Engineer: The target is the plastocyanin-like domain of human coagulation factor V: NRRNYYIAAEEISWDYSEFVQRETDIEDSDDIPEDTTYKKVVFRKYLDSTFTKRDPRGEYEEHLGILGPIIRAEVDDVIQVRFKNLASRPYSLHAHGLSYEKSSEGKTYEDDSPEWFKEDNAVQPNSSYTYVWHATERSGPESPGSACRAWAYYSAVNPEKDIHSGLIGPLLIC

The starting nanobody is: QLQLVESGGGLVQPGGSLRLSCEASGFDFDIIITGWYRQAPGKQRELVAFIFVDGIAFYADSVKGRFTISRDNAKNTVYLQMNSLRPEDTAIYYCAARDLLSDDDYDYWGKGTPVTVSS

Computed backbone of the complex, before any changes:
């Protein structure tokens, strides 16, 4: 079976001016130091490849935290993720536990060939890339049944920073 | 060396509560997914709950509303608070972890802590 997902990396502004105002008695936003706001990058789910309408269930999941949308599939499914980078720095998608060609890896390894452009491991701002992941028997639960196996997908351009920023989401293979 | 140690299992009556702990050592706790699985005698191992680094949790349907997973980053410990326990919750409970930066898909497992719910 084929599962289609439409996921964007987006910048959101987080404004802690209320916190600064409490500490510094600042009266309006024009007086707030520039460093009281900063950008976070999050994954958000869309309904289709136009990236114009967010999936309402994705907003609910986003409301529970900054964790990316849940990707669900069954063993033997093909998961197609259209990724659009609406943020200002390069990002990628990398998944554990699934099979994929090198062009859908989304991660540069220490021993990879140098200097050639790889669109999957650094999707540039305002660019898109389609990842194709295969859920194999190893991807799924250890024994057949109702149990699912949990994995993750995340941005692997700078994985330590990207994961800590919340550019990570759950991947459930049932 | 990488190690997961579960504790807190035991015998409890139906309707009771237990709190399981899983201390992770040798891991970078900020880059792992941790969670709980259980296996009843003669049954397949099943996911109970897992928690991401930002504290977002996922639960199996069979335990939603009764179990709560949490983490304490200062102690490198993951907890499973189990309330309103039922006999069907009887199982060996295993802590599991997966390192998100590792190139292998290896799950690390603890030895398990038994939980028995009976009168």

Analyst: All structures and binding outcomes here are computed predictions, not measurements.

Engineer: Numbering each chain sequentially, what do Phe52His in the binder's CDR2 and Ser102Phe in CDR3 do?

Analyst: The pair scores below the starting design, which remains the current lead. Neither design is placed reliably on the target, so contacts cannot explain the difference.

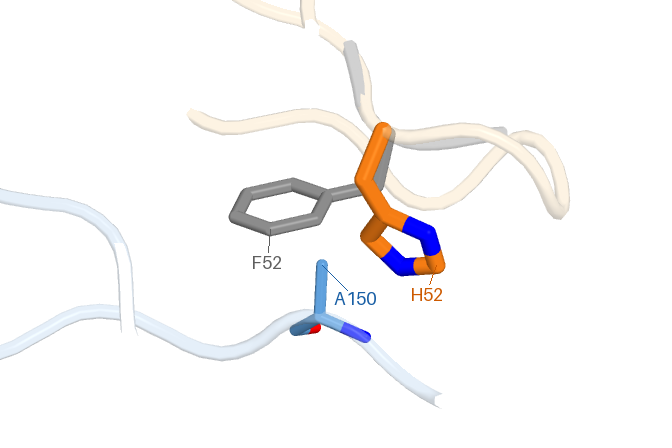
Phe52His near target Ala150, with the old binder overlaid on the new pose, the old side chain gray, the new orange and the target blue. Here and below, any dashes link polar atoms that lie close in one sampled model; the discussion ignores those that don't recur across predictions.

Engineer: What about Asp30Ser and Ile31Leu in CDR1?

Analyst: Predicted binding is slightly stronger, and both mutations enter the current lead. A defined pose emerges: Ser30 hydrogen-bonds to target His164, while Leu31 rests against target Glu160, Ile163 and His164. Removing a negative charge near Glu160 may help, as may leucine's different branching, but their effects cannot be separated.

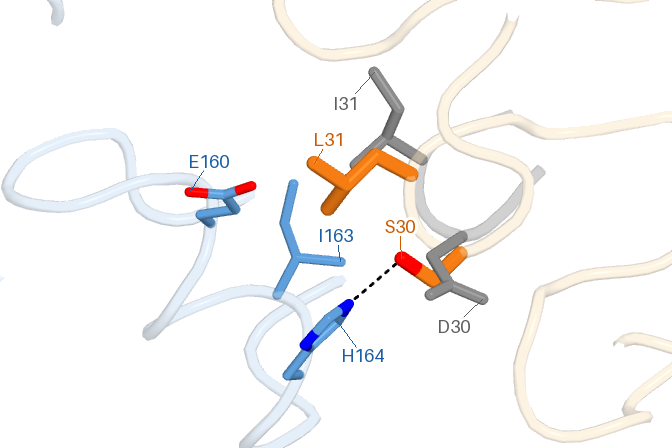
Asp30Ser and Ile31Leu with target Glu160, Ile163 and His164.

Engineer: How does Asp107Glu in CDR3 fare?

Analyst: It scores about level with the current lead and is not kept. Either acid forms a salt bridge with target Arg149, so the extra length seems tolerated. Elsewhere, binder Gln44 gains contacts while Phe52 and Leu100 lose some.

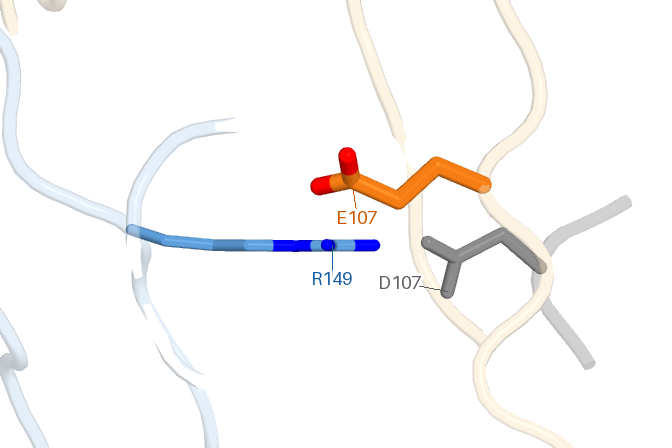
Asp107Glu with target Arg149.

Engineer: And Phe58Tyr in CDR2?

Analyst: Predicted binding is weaker. Phe58 lies against target Ile70, Pro170 and Leu172, whereas the tyrosine variant has no dependable pose. A hydroxyl may be costly to bury on that nonpolar patch.

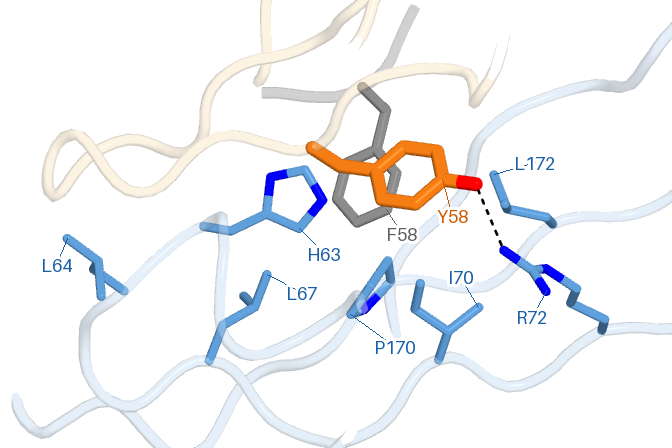
Phe58Tyr with target Ile70, Pro170 and Leu172.

Engineer: What happens with Leu100Ile and Leu101Ile in CDR3?

Analyst: Predicted binding is about unchanged, and the leucines stay. Leu100 touches target Tyr154, Ile163 and Ile168, and its backbone hydrogen-bonds to Tyr154. Leu101 meets target Pro159 and Glu160. Isoleucines preserve the hydrophobic character, but the pose becomes uncertain, so those contacts may not survive.

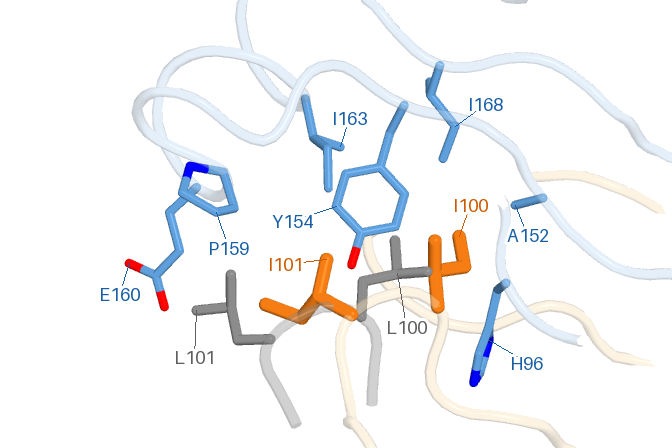
Leu100Ile and Leu101Ile with target Tyr154, Pro159, Glu160, Ile163 and Ile168.

Engineer: The next step pairs Ser30His in CDR1 with Phe58Ile in CDR2. How does it compare?

Analyst: It roughly ties with the current lead, and neither mutation is retained. His30 still touches target His164 but loses the hydrogen bond. Ile58 keeps only Pro170 of phenylalanine's target partners. New hydrogen bonds, from binder Gln44 to target Ser143 and from binder Asp105 to the backbone of target Gly97, may compensate.

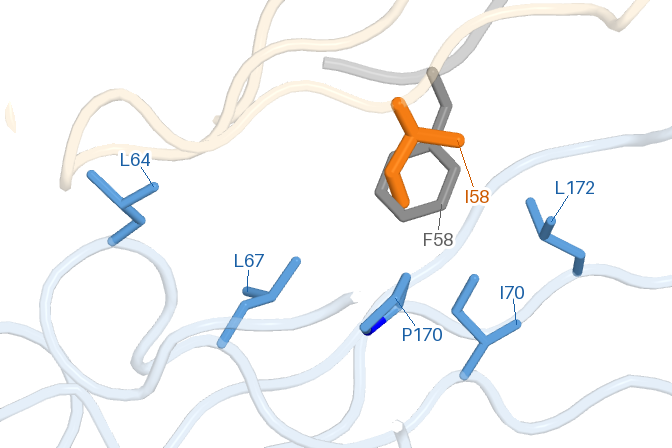
Phe58Ile with target Ile70, Pro170 and Leu172.

Engineer: What of Leu101Trp with Asp105Ile, both in CDR3?

Analyst: That design scores below the current lead. Isoleucine cannot reproduce Asp105's salt bridge to target Arg138, and tryptophan adds bulk where Leu101 meets target Pro159 and Glu160. The new pose is unreliable, and this step alone cannot apportion the loss.

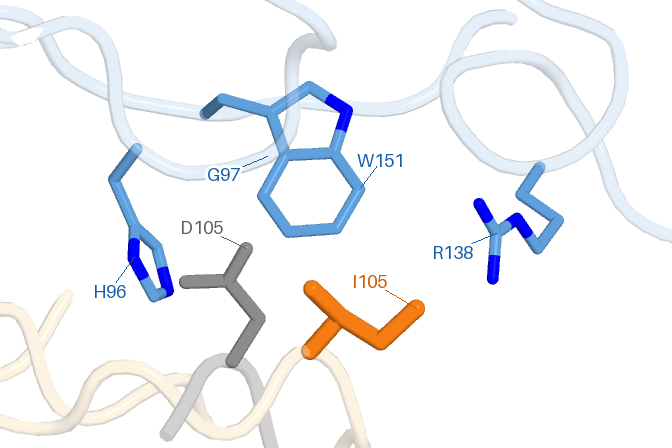
Asp105Ile with target Arg138 and Trp151.

Engineer: And Asp105Thr by itself?

Analyst: There is little change in predicted binding, so aspartate stays. Threonine trades the salt bridge to target Arg138 for packing against target Trp151, and the binder shifts, gaining some contacts and shedding others. The bridge therefore appears replaceable.

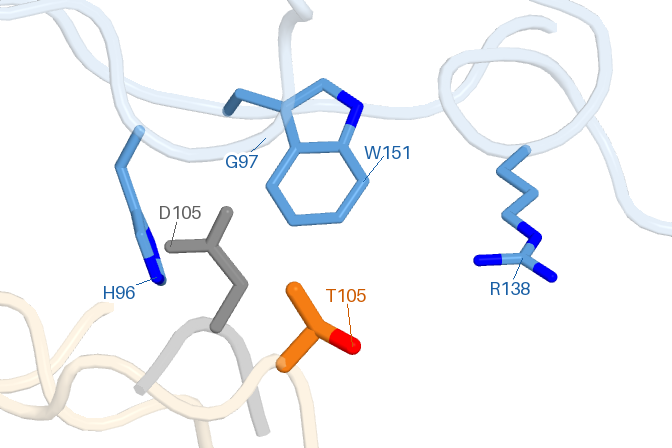
Asp105Thr with target Arg138 and Trp151.

Engineer: What does Ile56Leu do in CDR2?

Analyst: It scores about the same and is left behind. Both isomers touch target Leu67, which seems indifferent to their branching. Binder Asp54 also reaches Leu67, without evident benefit.

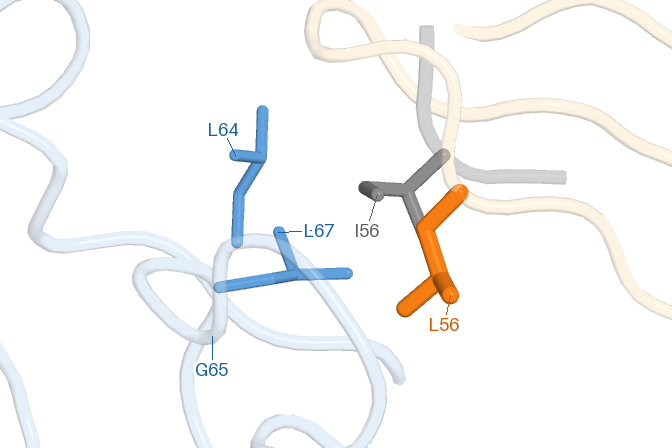
Ile56Leu with target Leu64, Gly65 and Leu67.

Engineer: How about Phe52Leu in CDR2 with Leu101Ser in CDR3?

Analyst: Binding is predicted to be weaker. Phe52's ring covers target Leu67, Ala152, Ile168, Gly169 and Pro170, a surface leucine may fill less well. Serine also offers less to target Pro159 and Glu160 than Leu101 does. Either could matter, and the variant has no trustworthy pose.

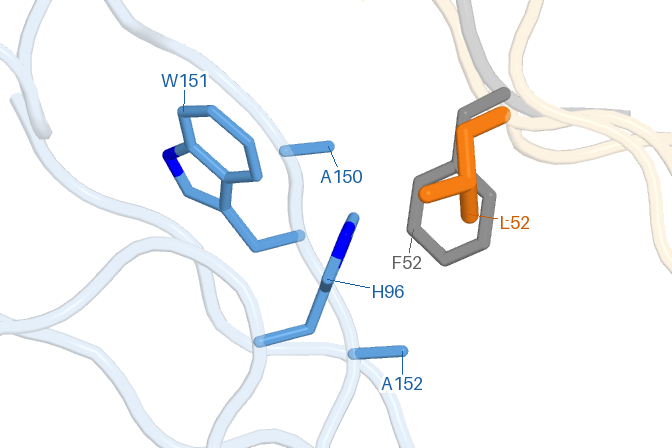
Phe52Leu near target His96, Ala150, Trp151 and Ala152, with the old binder overlaid on the new pose.

Engineer: And Phe58Val in CDR2?

Analyst: It falls below the current lead, and its placement is uncertain. Valine may be too short to span target Ile70, Pro170 and Leu172 as phenylalanine does. With tyrosine disfavored and isoleucine tolerated in a pair, the site seems to prefer a sizeable, wholly nonpolar side chain.

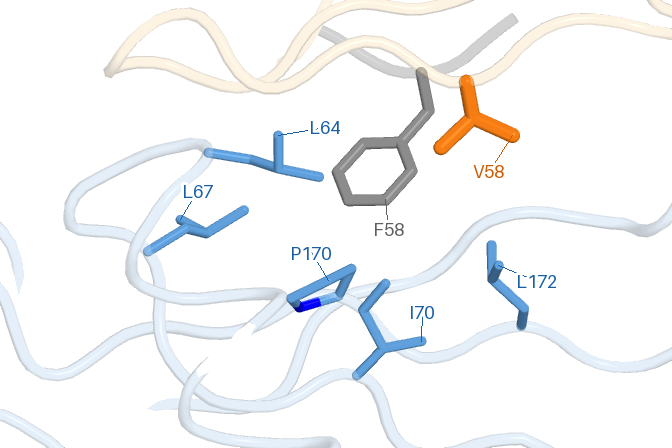
Phe58Val with target Ile70, Pro170 and Leu172.

Engineer: What does Leu101Trp in CDR3 do alone?

Analyst: Predicted binding is weaker. Leucine's contact with target Pro159 and Glu160 gives way to an unresolved pose, perhaps because the indole is too bulky. This mutation could thus account for the earlier loss alongside Asp105Ile.

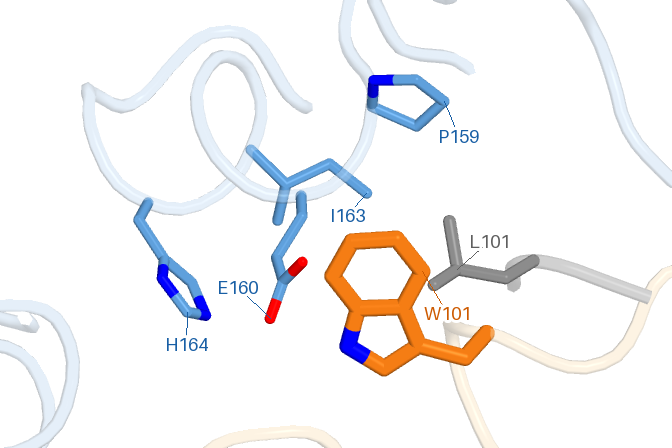
Leu101Trp with target Pro159, Glu160, Ile163 and His164.

Engineer: How does Asp103Glu in CDR3 compare?

Analyst: It scores below the current lead. Asp103 forms a salt bridge with target Lys107 and touches target Tyr109, while the glutamate variant cannot be placed with confidence. The charge is unchanged, so length probably matters here.

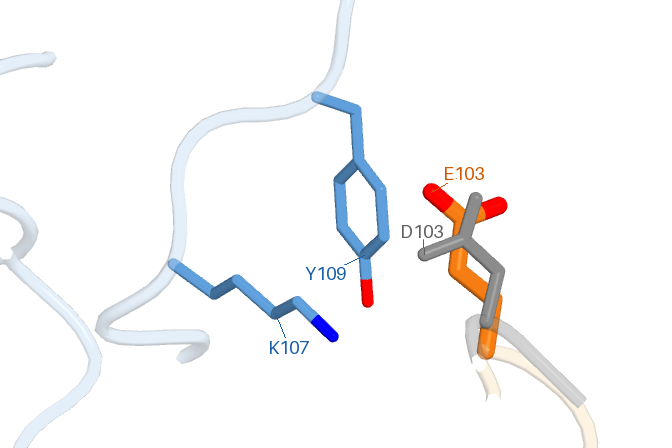
Asp103Glu with target Lys107 and Tyr109.

Engineer: And Arg98Phe in CDR3?

Analyst: Predicted binding is stronger, making this the current lead. Arg98 lies against target Trp151 but brings its positive charge close to target Arg149. Phenylalanine keeps the Trp151 contact and adds target His96 and Ala152, plausibly relieving repulsion while improving packing. Binder Asp105 also gains a hydrogen bond to the backbone of target Gly97.

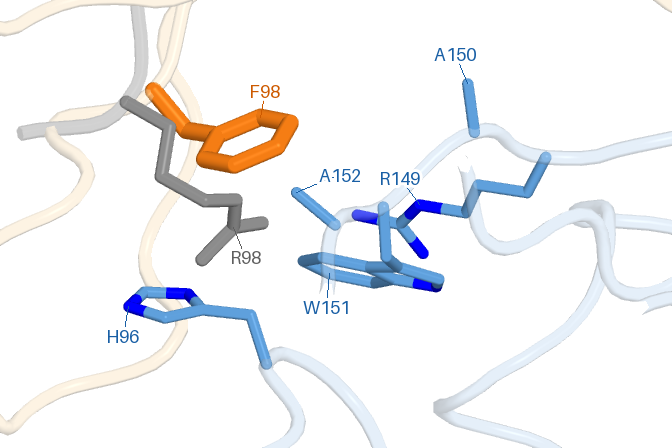
Arg98Phe with target His96, Arg149, Trp151 and Ala152.

Engineer: What comes of Phe50Val in CDR2 with Leu100Met in CDR3?

Analyst: The pair scores far below the current lead. Beforehand, Phe50 touches target Ala150, Pro170 and Leu172, while Leu100 sits against target Ile163 and Ile168, its backbone hydrogen-bonded to target His96 and Tyr154. No reliable pose remains, and neither mutation can be singled out.

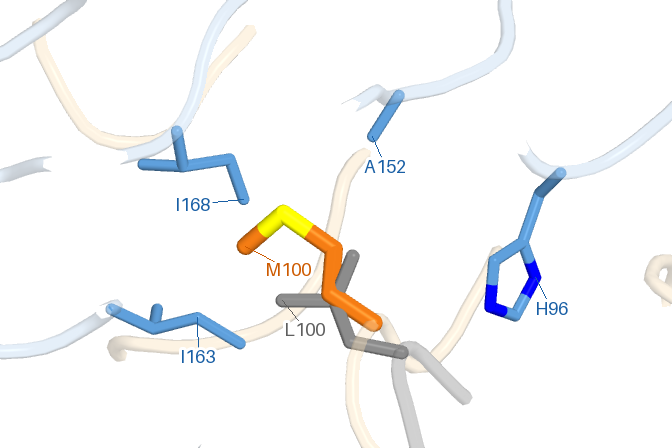
Leu100Met with target His96, Ala152, Ile163 and Ile168.

Engineer: And Phe50Ser in CDR2?

Analyst: It scores far above the current lead and replaces it. Serine gives up the ring's packing against target Ala150, Pro170 and Leu172, only grazing Ala150. The binder shifts and its framework engages: the backbones of Arg45 and Leu47 hydrogen-bond to target Ser143 and Ser146 respectively, and binder Glu46 touches Ser146. In exchange, binder Phe52 and Ile56 leave target Leu67, and Phe58 leaves target Ile70.

A small polar residue may let the framework settle against that target loop. Valine is also smaller than phenylalanine, but it is branched, nonpolar and accompanied by Leu100Met, so the role of size alone stays unclear.

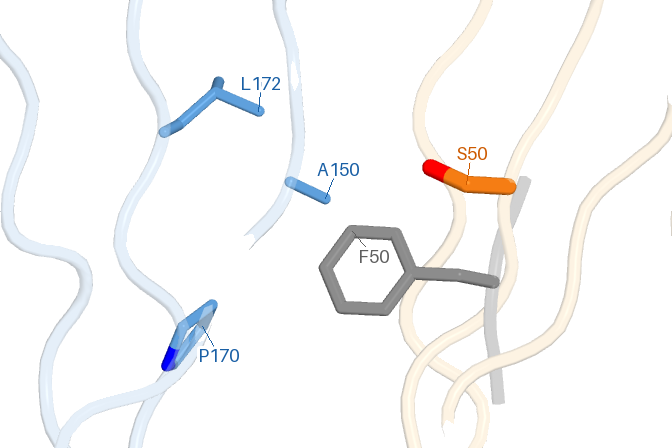
Phe50Ser with target Ala150, Pro170 and Leu172.

Engineer: Which design is best overall?

Analyst: The one carrying Asp30Ser, Ile31Leu, Phe50Ser and Arg98Phe. It scores far above the start, with moderate confidence in its predicted interface: QLQLVESGGGLVQPGGSLRLSCEASGFDFSLIITGWYRQAPGKQRELVASIFVDGIAFYADSVKGRFTISRDNAKNTVYLQMNSLRPEDTAIYYCAAFDLLSDDDYDYWGKGTPVTVSS

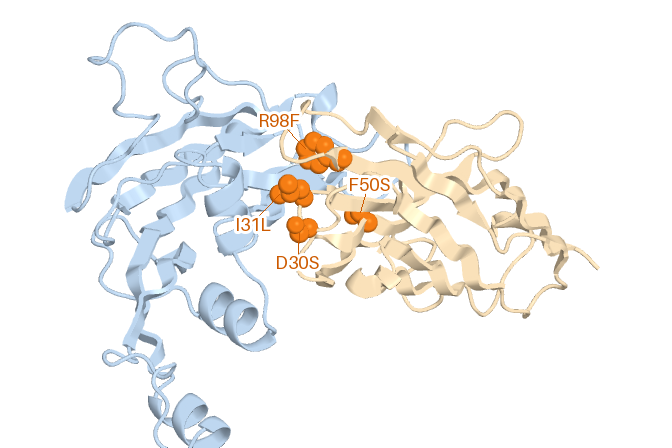
The final complex, with the target pale blue, the binder pale orange and the mutated side chains as orange spheres.

Engineer: What does this target want from a binder?

Analyst: Most clearly, the predictions favor a small polar residue at binder position 50, with the framework against target Ser143 to Ala147, and an uncharged aromatic at 98, against target His96 and Trp151.

They also favor nonpolar coverage: binder Leu31 and Leu100 on target Ile163, Phe52 on target Ala152 and Ile168 to Pro170, and Phe58 on target Pro170 and Leu172. Binder Ser30 hydrogen-bonds to target His164 and Asp105 pairs with target Arg138, though both interactions appear replaceable.

They disfavor tyrosine or valine at binder position 58, tryptophan at 101 and glutamate at 103. Replacing Phe52 or putting methionine at 100 also looks risky, although that evidence comes only from paired mutations.